Minibinder designs against a bacterial HNH nuclease domain-containing protein

Target sequence: MEPTENWLPVVGYEGWYEVSDLGRVRSVSREVRTGVGTRHMQGRVLRPFTRADGRYSVTLSRDDERRTRLVHRMVLEAFVGPQPTGAECCHHDGDPTNNRLTNLRWDTHTGNEADKRRHGTHPSSAKTHCKRGHQLVEPNLKPAQFAKGKRSCLACSREYGLAVSQGRPFDPELADERYRALGF

Starting binder sequence: RELLEEELFEELQDAMVANQPAMRAQMAQWAYEMDYESDDEDEKLDEFIEFLMEDPRTALGLMRILAAQ

Folding the sequences together gives this model.
Amino acid sequence: MEPTENWLPVVGYEGWYEVSDLGRVRSVSREVRTGVGTRHMQGRVLRPFTRADGRYSVTLSRDDERRTRLVHRMVLEAFVGPQPTGAECCHHDGDPTNNRLTNLRWDTHTGNEADKRRHGTHPSSAKTHCKRGHQLVEPNLKPAQFAKGKRSCLACSREYGLAVSQGRPFDPELADERYRALGF
Amino acid sequence: RELLEEELFEELQDAMVANQPAMRAQMAQWAYEMDYESDDEDEKLDEFIEFLMEDPRTALGLMRILAAQ
Repeated sequence: MEPTENWLPVVGYEGWYEVSDLGRVRSVSREVRTGVGTRHMQGRVLRPFTRADGRYSVTLSRDDERRTRLVHRMVLEAFVGPQPTGAECCHHDGDPTNNRLTNLRWDTHTGNEADKRRHGTHPSSAKTHCKRGHQLVEPNLKPAQFAKGKRSCLACSREYGLAVSQGRPFDPELADERYRALGF
Repeated sequence: RELLEEELFEELQDAMVANQPAMRAQMAQWAYEMDYESDDEDEKLDEFIEFLMEDPRTALGLMRILAAQ
């Protein structure tokens, strides 16, 4: 009786992820390599994050690229089409977790809503040093962040990652050691 | 049980969603240590998730430790 759930590829992730007209996102069933052979990997529905503003998101992974995507955007892009210039998503019932296609539309009456957020670049793009006094220049820049126009301390990031892997707190003295090891 | 990288991403996604309060506490500590200056909690969340996804095995281990507390 009720309803067949329809799935379409997530735009830009064809073959990896699909999105439904009920607002669900799933990975696609696929064969993956295991060194000497292949393994069937069953697709499954992803559980979304609830964001501070109540909207749902998931993080998608393809190759070495990881991107967070808003569920409502994926629904509209797949079932309706690309975002019109100047448009934003509108939830008809005002519930940002209701991502059924029937509750969504592209809305070109954006007025000042898109402008309520800060426009400019983030302050981190203007920084010269991290809070520990490490210079934010090569070779102490995280490459992926720099490609986005952000300056992030590589030494501090590496110590944070190592501390997590070892189940211990971040240690600023070890971050200093990493910084000096880069040649500073 | 050994997970493939693709399985790790999906497991980590579920684990982070299941442990959002603890994950957000870790995010706050990460943001402090990394001197993250933005007030946008959702931008901070996106950046922290992408940071965790750089090493999904380690991140999944962290999420499982947090769930056991």

All structures and binding outcomes here are computed predictions, and none has been measured in an experiment.

The first design makes three swaps in the starting binder: E6I, F51L and E54L. Glu6 in helix 1 rests on target Val32 and Met41, while in helix 3 Phe51 lies against target Tyr160 and Glu54 forms a salt bridge with target Lys142. Together, the swaps are predicted to weaken binding. Ile6 keeps only Met41, Leu51 touches Tyr160 and Gly161, and Leu54 has no lasting partner. Losing charge pairs along helix 3 may be the cost. The starting binder remains the incumbent, the best design so far.

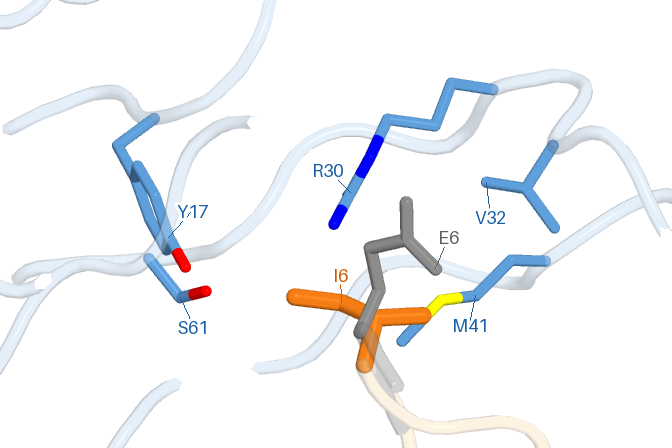
E6I near target Val32 and Met41, with the old side chain gray, the new one orange and target residues blue. Only one of the repeated predictions is pictured each time, with dashes for its possible hydrogen bonds; some don't hold up in repeat predictions, and the text doesn't count them.

Next, E5Q, E10Y and F51Y are examined. Glu5 pairs with target Arg66, Glu10 with target Arg30 and Arg44, and Phe51 touches target Tyr160. Predicted binding is greatly enhanced, and this design becomes the incumbent. Gln5 loses its contact, but Tyr10 hydrogen-bonds to target Tyr17 and lies against Met41, Arg44 and Leu46, while binder Glu6 takes over Arg30. Tyr51 still touches Tyr160 and adds hydrogen bonds to the target backbone at Ser157 and Gly161. Both sites plausibly suit a ring tipped with a hydroxyl, though the credit cannot be divided.

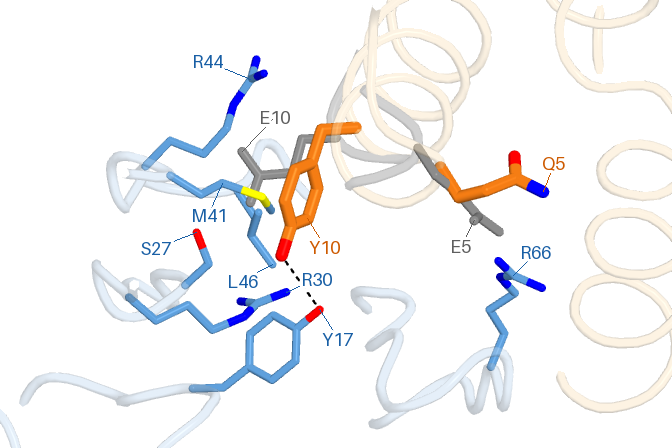
E10Y and E5Q, with target Tyr17, Arg30, Arg44 and Arg66.

D35V, E41M and D46E change a loop and helix 3. Loop residue Asp35 engages target Lys127 and Lys131, Glu41 grazes target Ala52, and Asp46 hydrogen-bonds to target Thr68. By the model's reckoning, this variant is a far weaker binder than the incumbent. It has no reliable placement, so its contacts cannot be read. Valine cannot pair with lysine, and glutamate may be too long for the Thr68 site.

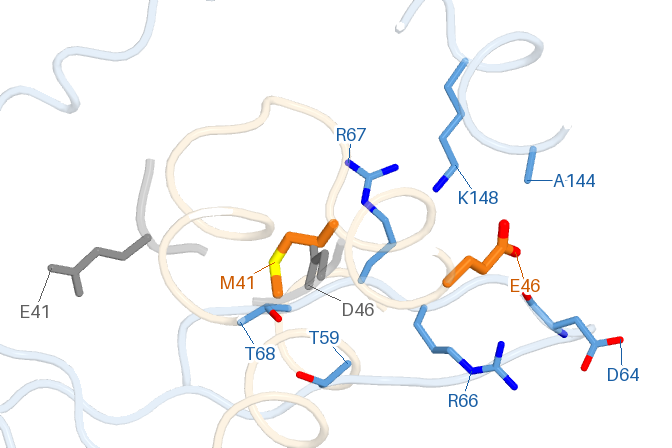
D46E and E41M laid onto the incumbent's pose, near target Arg67 and Thr68.

Y32R and Y51F each replace a tyrosine. Tyr32 in helix 2 lies against target Lys131, and Tyr51 bonds to the target backbone at Ser157 and Gly161. Once both swaps are made, the predicted interaction is severely undermined. Arg32 keeps only a backbone hydrogen bond, and Phe51 keeps only its contact with target Tyr160. The missing hydroxyl is a likely cause, but a positive charge beside Lys131 could also hurt.

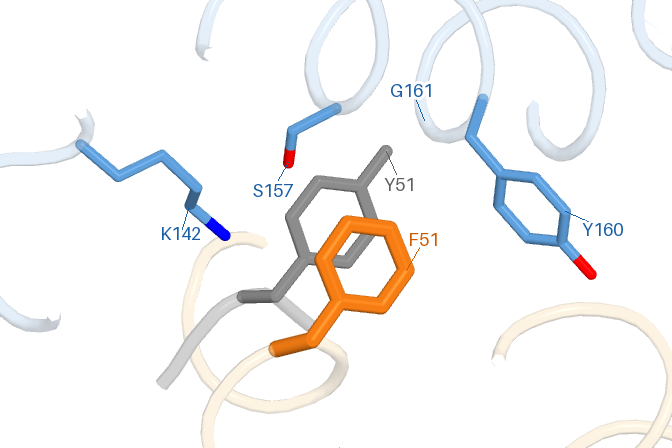
Y51F, with target Ser157, Tyr160 and Gly161.

Another design combines Q26R, Y32H and D39E. Gln26 in helix 2 hydrogen-bonds to target Tyr160, Tyr32 rests on target Lys131, and loop residue Asp39 has no regular partner. The modelled complex holds together much less tightly than the incumbent's. Arg26 only brushes Tyr160 and Val164, His32 keeps just the backbone bond to Lys131, and Glu39 stays free. The two losses in helix 2 seem the likeliest explanation.

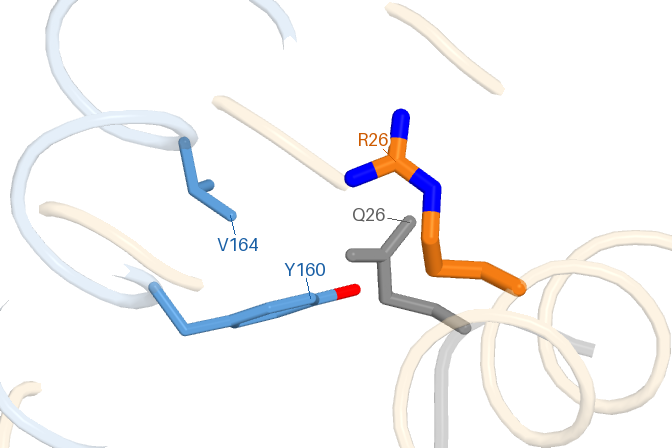
Q26R beside target Tyr160 and Val164.

F9L, V17P and Y51R alter both ends of the interface. In helix 1, Phe9 sits on target Thr59, Ser61 and Arg66, and Val17 on target Arg47 and Phe49. Tyr51 meets target Ser157, Tyr160 and Gly161. The swaps are predicted to weaken binding sharply, and no dependable pose emerges. Proline may distort helix 1, and the other swaps remove aromatic rings from the interface.

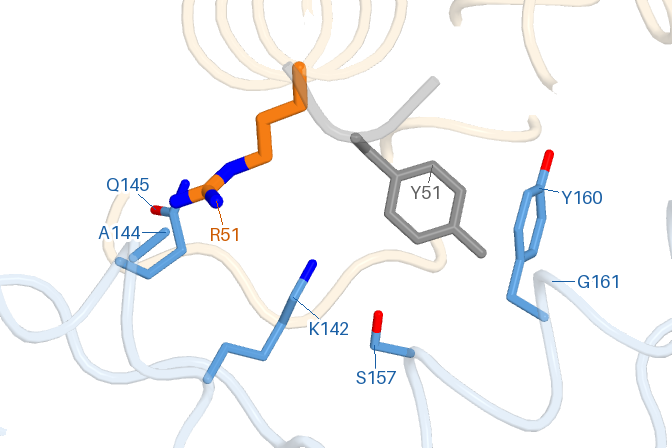
Y51R laid onto the incumbent's pose, near target Lys142, Ser157 and Tyr160.

E37D and E50Q are tested together. Glu37 in the loop pairs with target Lys127, and Glu50 in helix 3 with target Lys148. Predicted binding is essentially unaffected, and the incumbent stays. Asp37 pairs with target Lys150 instead, while Gln50 settles against target Gln145 and Phe146. The new contacts appear to offset the old ones.

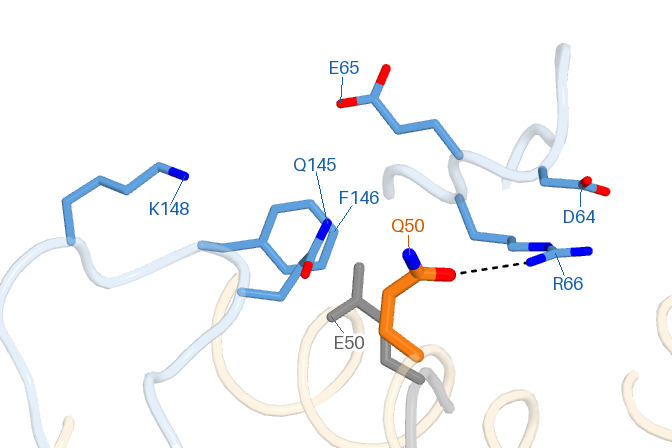
E50Q, with target Gln145, Phe146 and Lys148.

The next swaps are L4M, Y32F and Y51N. Leu4 in helix 1 touches target Val32 and Arg39, Tyr32 touches target Lys131, and Tyr51 bonds to the backbone of the target helix carrying Tyr160. The model rates this variant a much weaker binder than the incumbent. Met4 loses contact, Phe32 still rests on Lys131, and Asn51 lies against target Lys142 and Gln145. Asparagine is probably too short to reach the backbone that tyrosine holds.

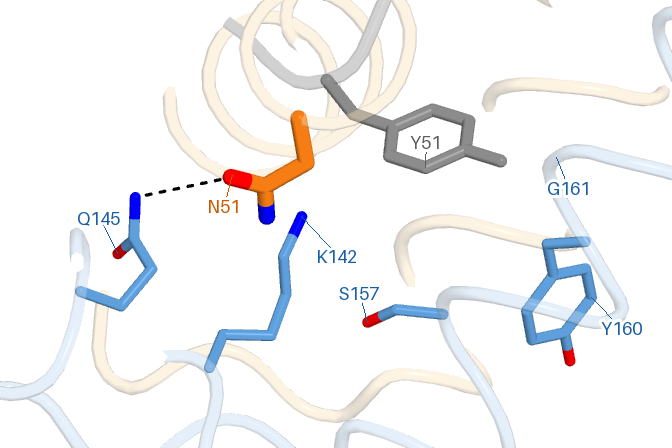
Y51N, with target Lys142, Gln145, Ser157 and Gly161.

L4M appears again with Q13M and Y51H. Besides the Leu4 and Tyr51 contacts just described, this affects Gln13 in helix 1, which touches target Phe49 and hydrogen-bonds to the backbone of Thr59. With these swaps, the computed interaction is badly undermined, and the binder's position is uncertain. Methionine cannot replace the glutamine's hydrogen bond, and histidine lacks tyrosine's reach, so either could contribute.

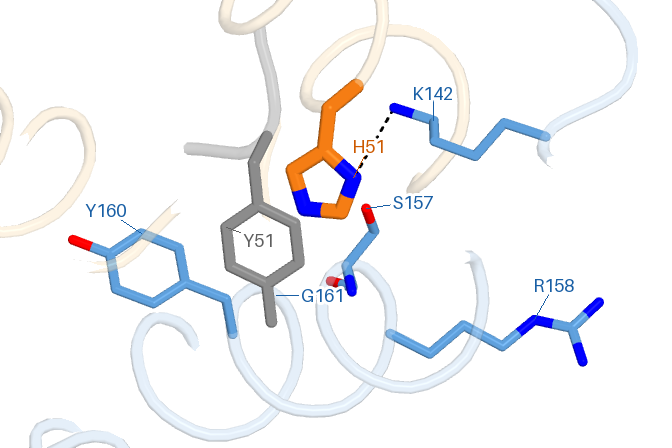
Y51H near target Ser157, Tyr160 and Gly161.

E11D, D14N and V17I all lie in helix 1. Glu11 and Asp14 both form salt bridges with target Arg44, and Val17 sits against target Arg47 and Phe49. The complex is predicted to be far less tight than the incumbent's, with no trustworthy pose. Although each swap is conservative, shortening one acid and neutralizing the other may release Arg44, and isoleucine may crowd its site.

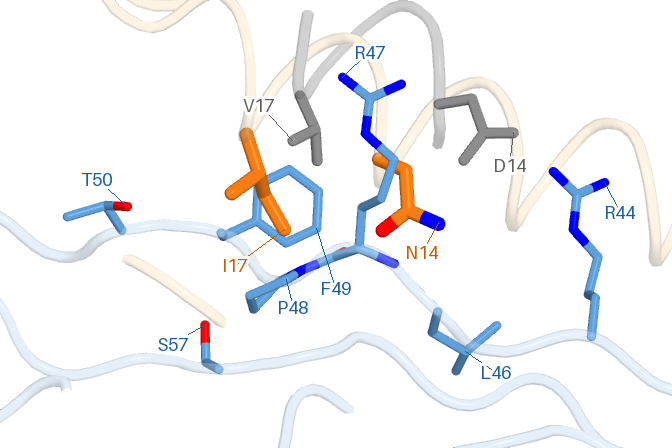
V17I and D14N laid onto the incumbent's pose, near target Arg44, Arg47 and Phe49.

Q26M is paired with E50Q. Gln26 hydrogen-bonds to target Tyr160, and Glu50 forms a salt bridge with target Lys148. These swaps are predicted to strengthen binding, and the design becomes the incumbent. Met26 bonds to Tyr160 through its own backbone, Gln50 bonds to the backbone of target Asp64, and binder Thr58 gains contact with target Gly161 and Val164. Methionine may suit this rather hydrophobic patch, and a neutral amide may approach Asp64 more easily than an acid. E50Q brought no net gain alongside E37D, which points toward Q26M or the combination.

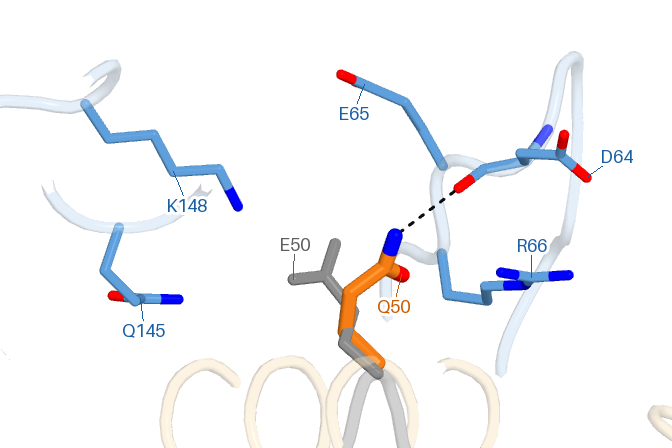
E50Q, with target Asp64, Arg66 and Lys148.

Here F9P, E54Y and R57M are examined. Phe9 covers target Thr59, Ser61 and Arg66, Glu54 pairs with target Lys142, and Arg57 in helix 4 skims target Ser165. Modelled binding is diminished, and the incumbent stays. Pro9 and Met57 have no lasting partners, and Tyr54 lies on Arg66. The binder shifts, and Tyr10 and Gln13 lose their hydrogen bonds, which suggests that proline unsettles helix 1.

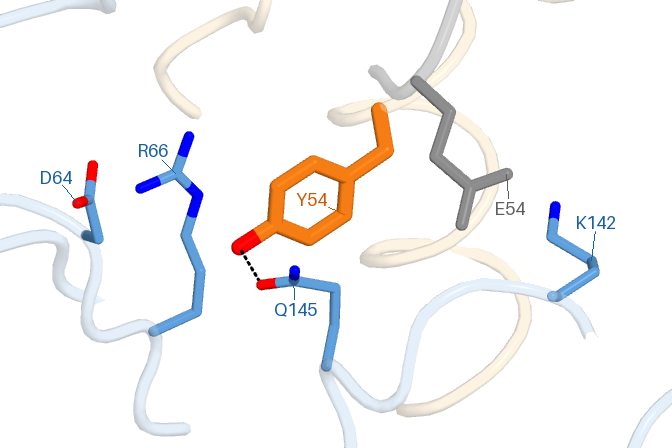
E54Y, with target Arg66 and Lys142.

D46Y and M53Q both sit in helix 3. Asp46 touches target Arg67 and bonds to the side chain and backbone of Thr68, while Met53 leans on target Arg66. By the model's estimate, this variant binds far more weakly than the incumbent, and it cannot be placed with confidence. As with D46E, a larger residue may not fit against Thr68, though neither swap is tested alone.

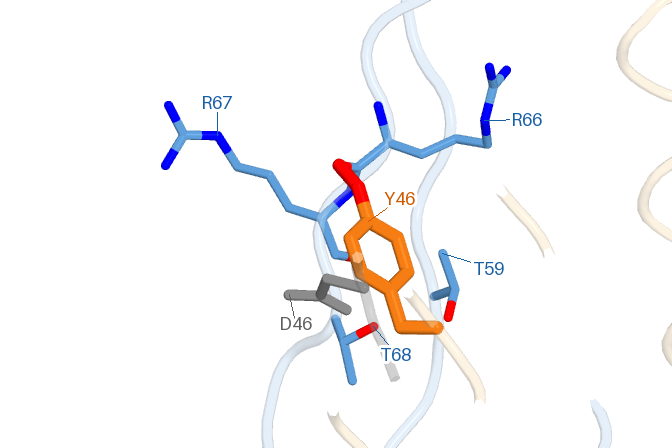
D46Y near target Arg67 and Thr68.

D39P and R64D come next. Asp39 in the loop has no regular contact, and Arg64 in helix 4 hydrogen-bonds to the backbone of target Ser165. After both swaps, the predicted interaction is about the same, and the incumbent is kept. Pro39 just reaches target His119, and the binder's Asp64 has no partner. Both positions seem peripheral, and a loop generally accepts proline more readily than a helix does.

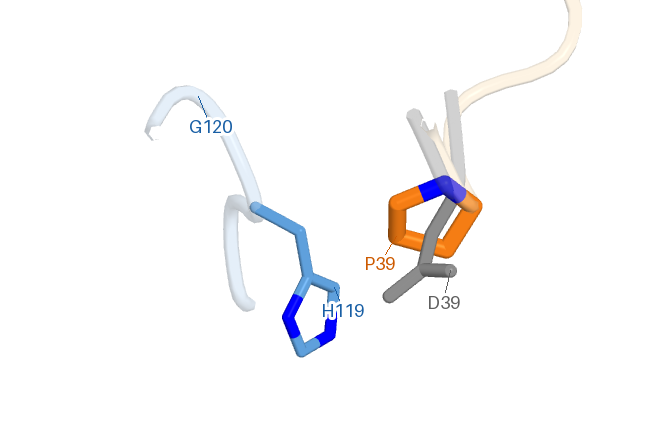
D39P beside target His119 and Gly120.

F9Y, M34I and E41H span three helices. Phe9 rests on target Thr59, Ser61 and Arg66, Met34 on target Cys156, Ser157 and Tyr160, and Glu41 on target Arg51, with a bond to the backbone of Ala52. The computed complex is much less tight than the incumbent's. Tyr9 bonds to the Thr59 backbone while binder Gln13 loses that bond, suggesting competition. Ile34 keeps only Cys156, His41 loses contact, and binder Tyr51 lets go of Ser157, so the damage is probably shared.

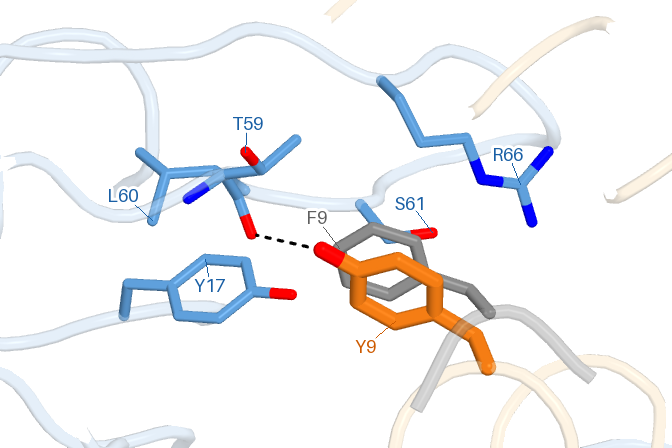
F9Y, with target Thr59, Ser61 and Arg66.

M34A and Q50N each shorten a side chain. Met34 in helix 2 touches target Cys156, Ser157 and Tyr160, and Gln50 bonds to the backbone of target Asp64. The swaps are predicted to leave binding roughly unchanged, so the incumbent stands. Ala34 touches Ser157 and forms a backbone-to-backbone hydrogen bond with target Cys153, while Asn50 rests on target Arg66. Binder Gln29 and Trp30 also gain contacts, so a closer approach of helix 2 may make up for the lost bulk.

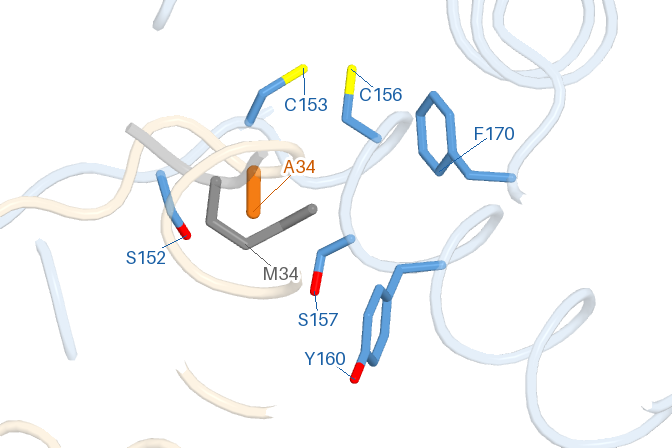
M34A, with target Cys153, Cys156, Ser157 and Tyr160.

The best design overall carries E5Q, E10Y, Q26M, E50Q and F51Y. It has a confidently modelled interface and is predicted to bind far better than the starting binder.

Final binder sequence: RELLQEELFYELQDAMVANQPAMRAMMAQWAYEMDYESDDEDEKLDEFIQYLMEDPRTALGLMRILAAQ

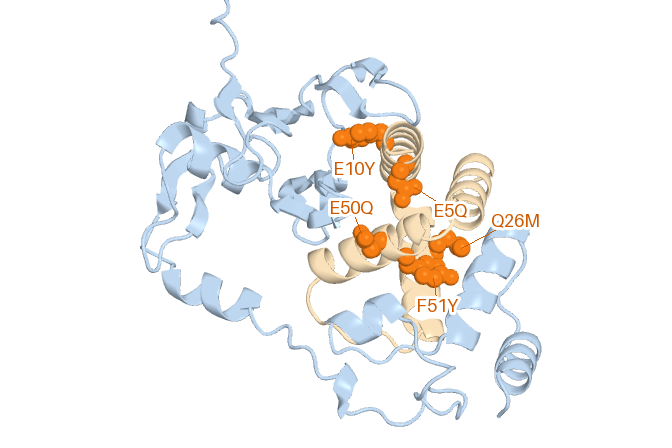
The final complex, with the target pale blue, the binder pale orange and the side chains that differ from the start as orange spheres.

Because every design changes several residues, the preferences at single positions are inferences. The predictions favor tyrosine at binder positions 10 and 51, where the ring covers target surface and the hydroxyl can reach target Tyr17 or the backbone at Ser157 and Gly161. In helix 1 they favor Phe9 against target Thr59, Ser61 and Arg66, Gln13 bonded to the Thr59 backbone, Asp14 opposite Arg44, and Val17 beside Phe49. Further along, they favor Met26 near target Tyr160, Tyr32 on Lys131, Asp35 opposite Lys127, a short acid at 46 against Thr68, and Glu54 opposite Lys142.

Binder positions 37, 39, 50 and 64 appear more forgiving, and position 34 accepts alanine in the combination tried. The predictions argue against putting proline in helix 1, enlarging Asp46, removing the acids that face target Arg44 and Lys142, or replacing Tyr32 or Tyr51, even with phenylalanine.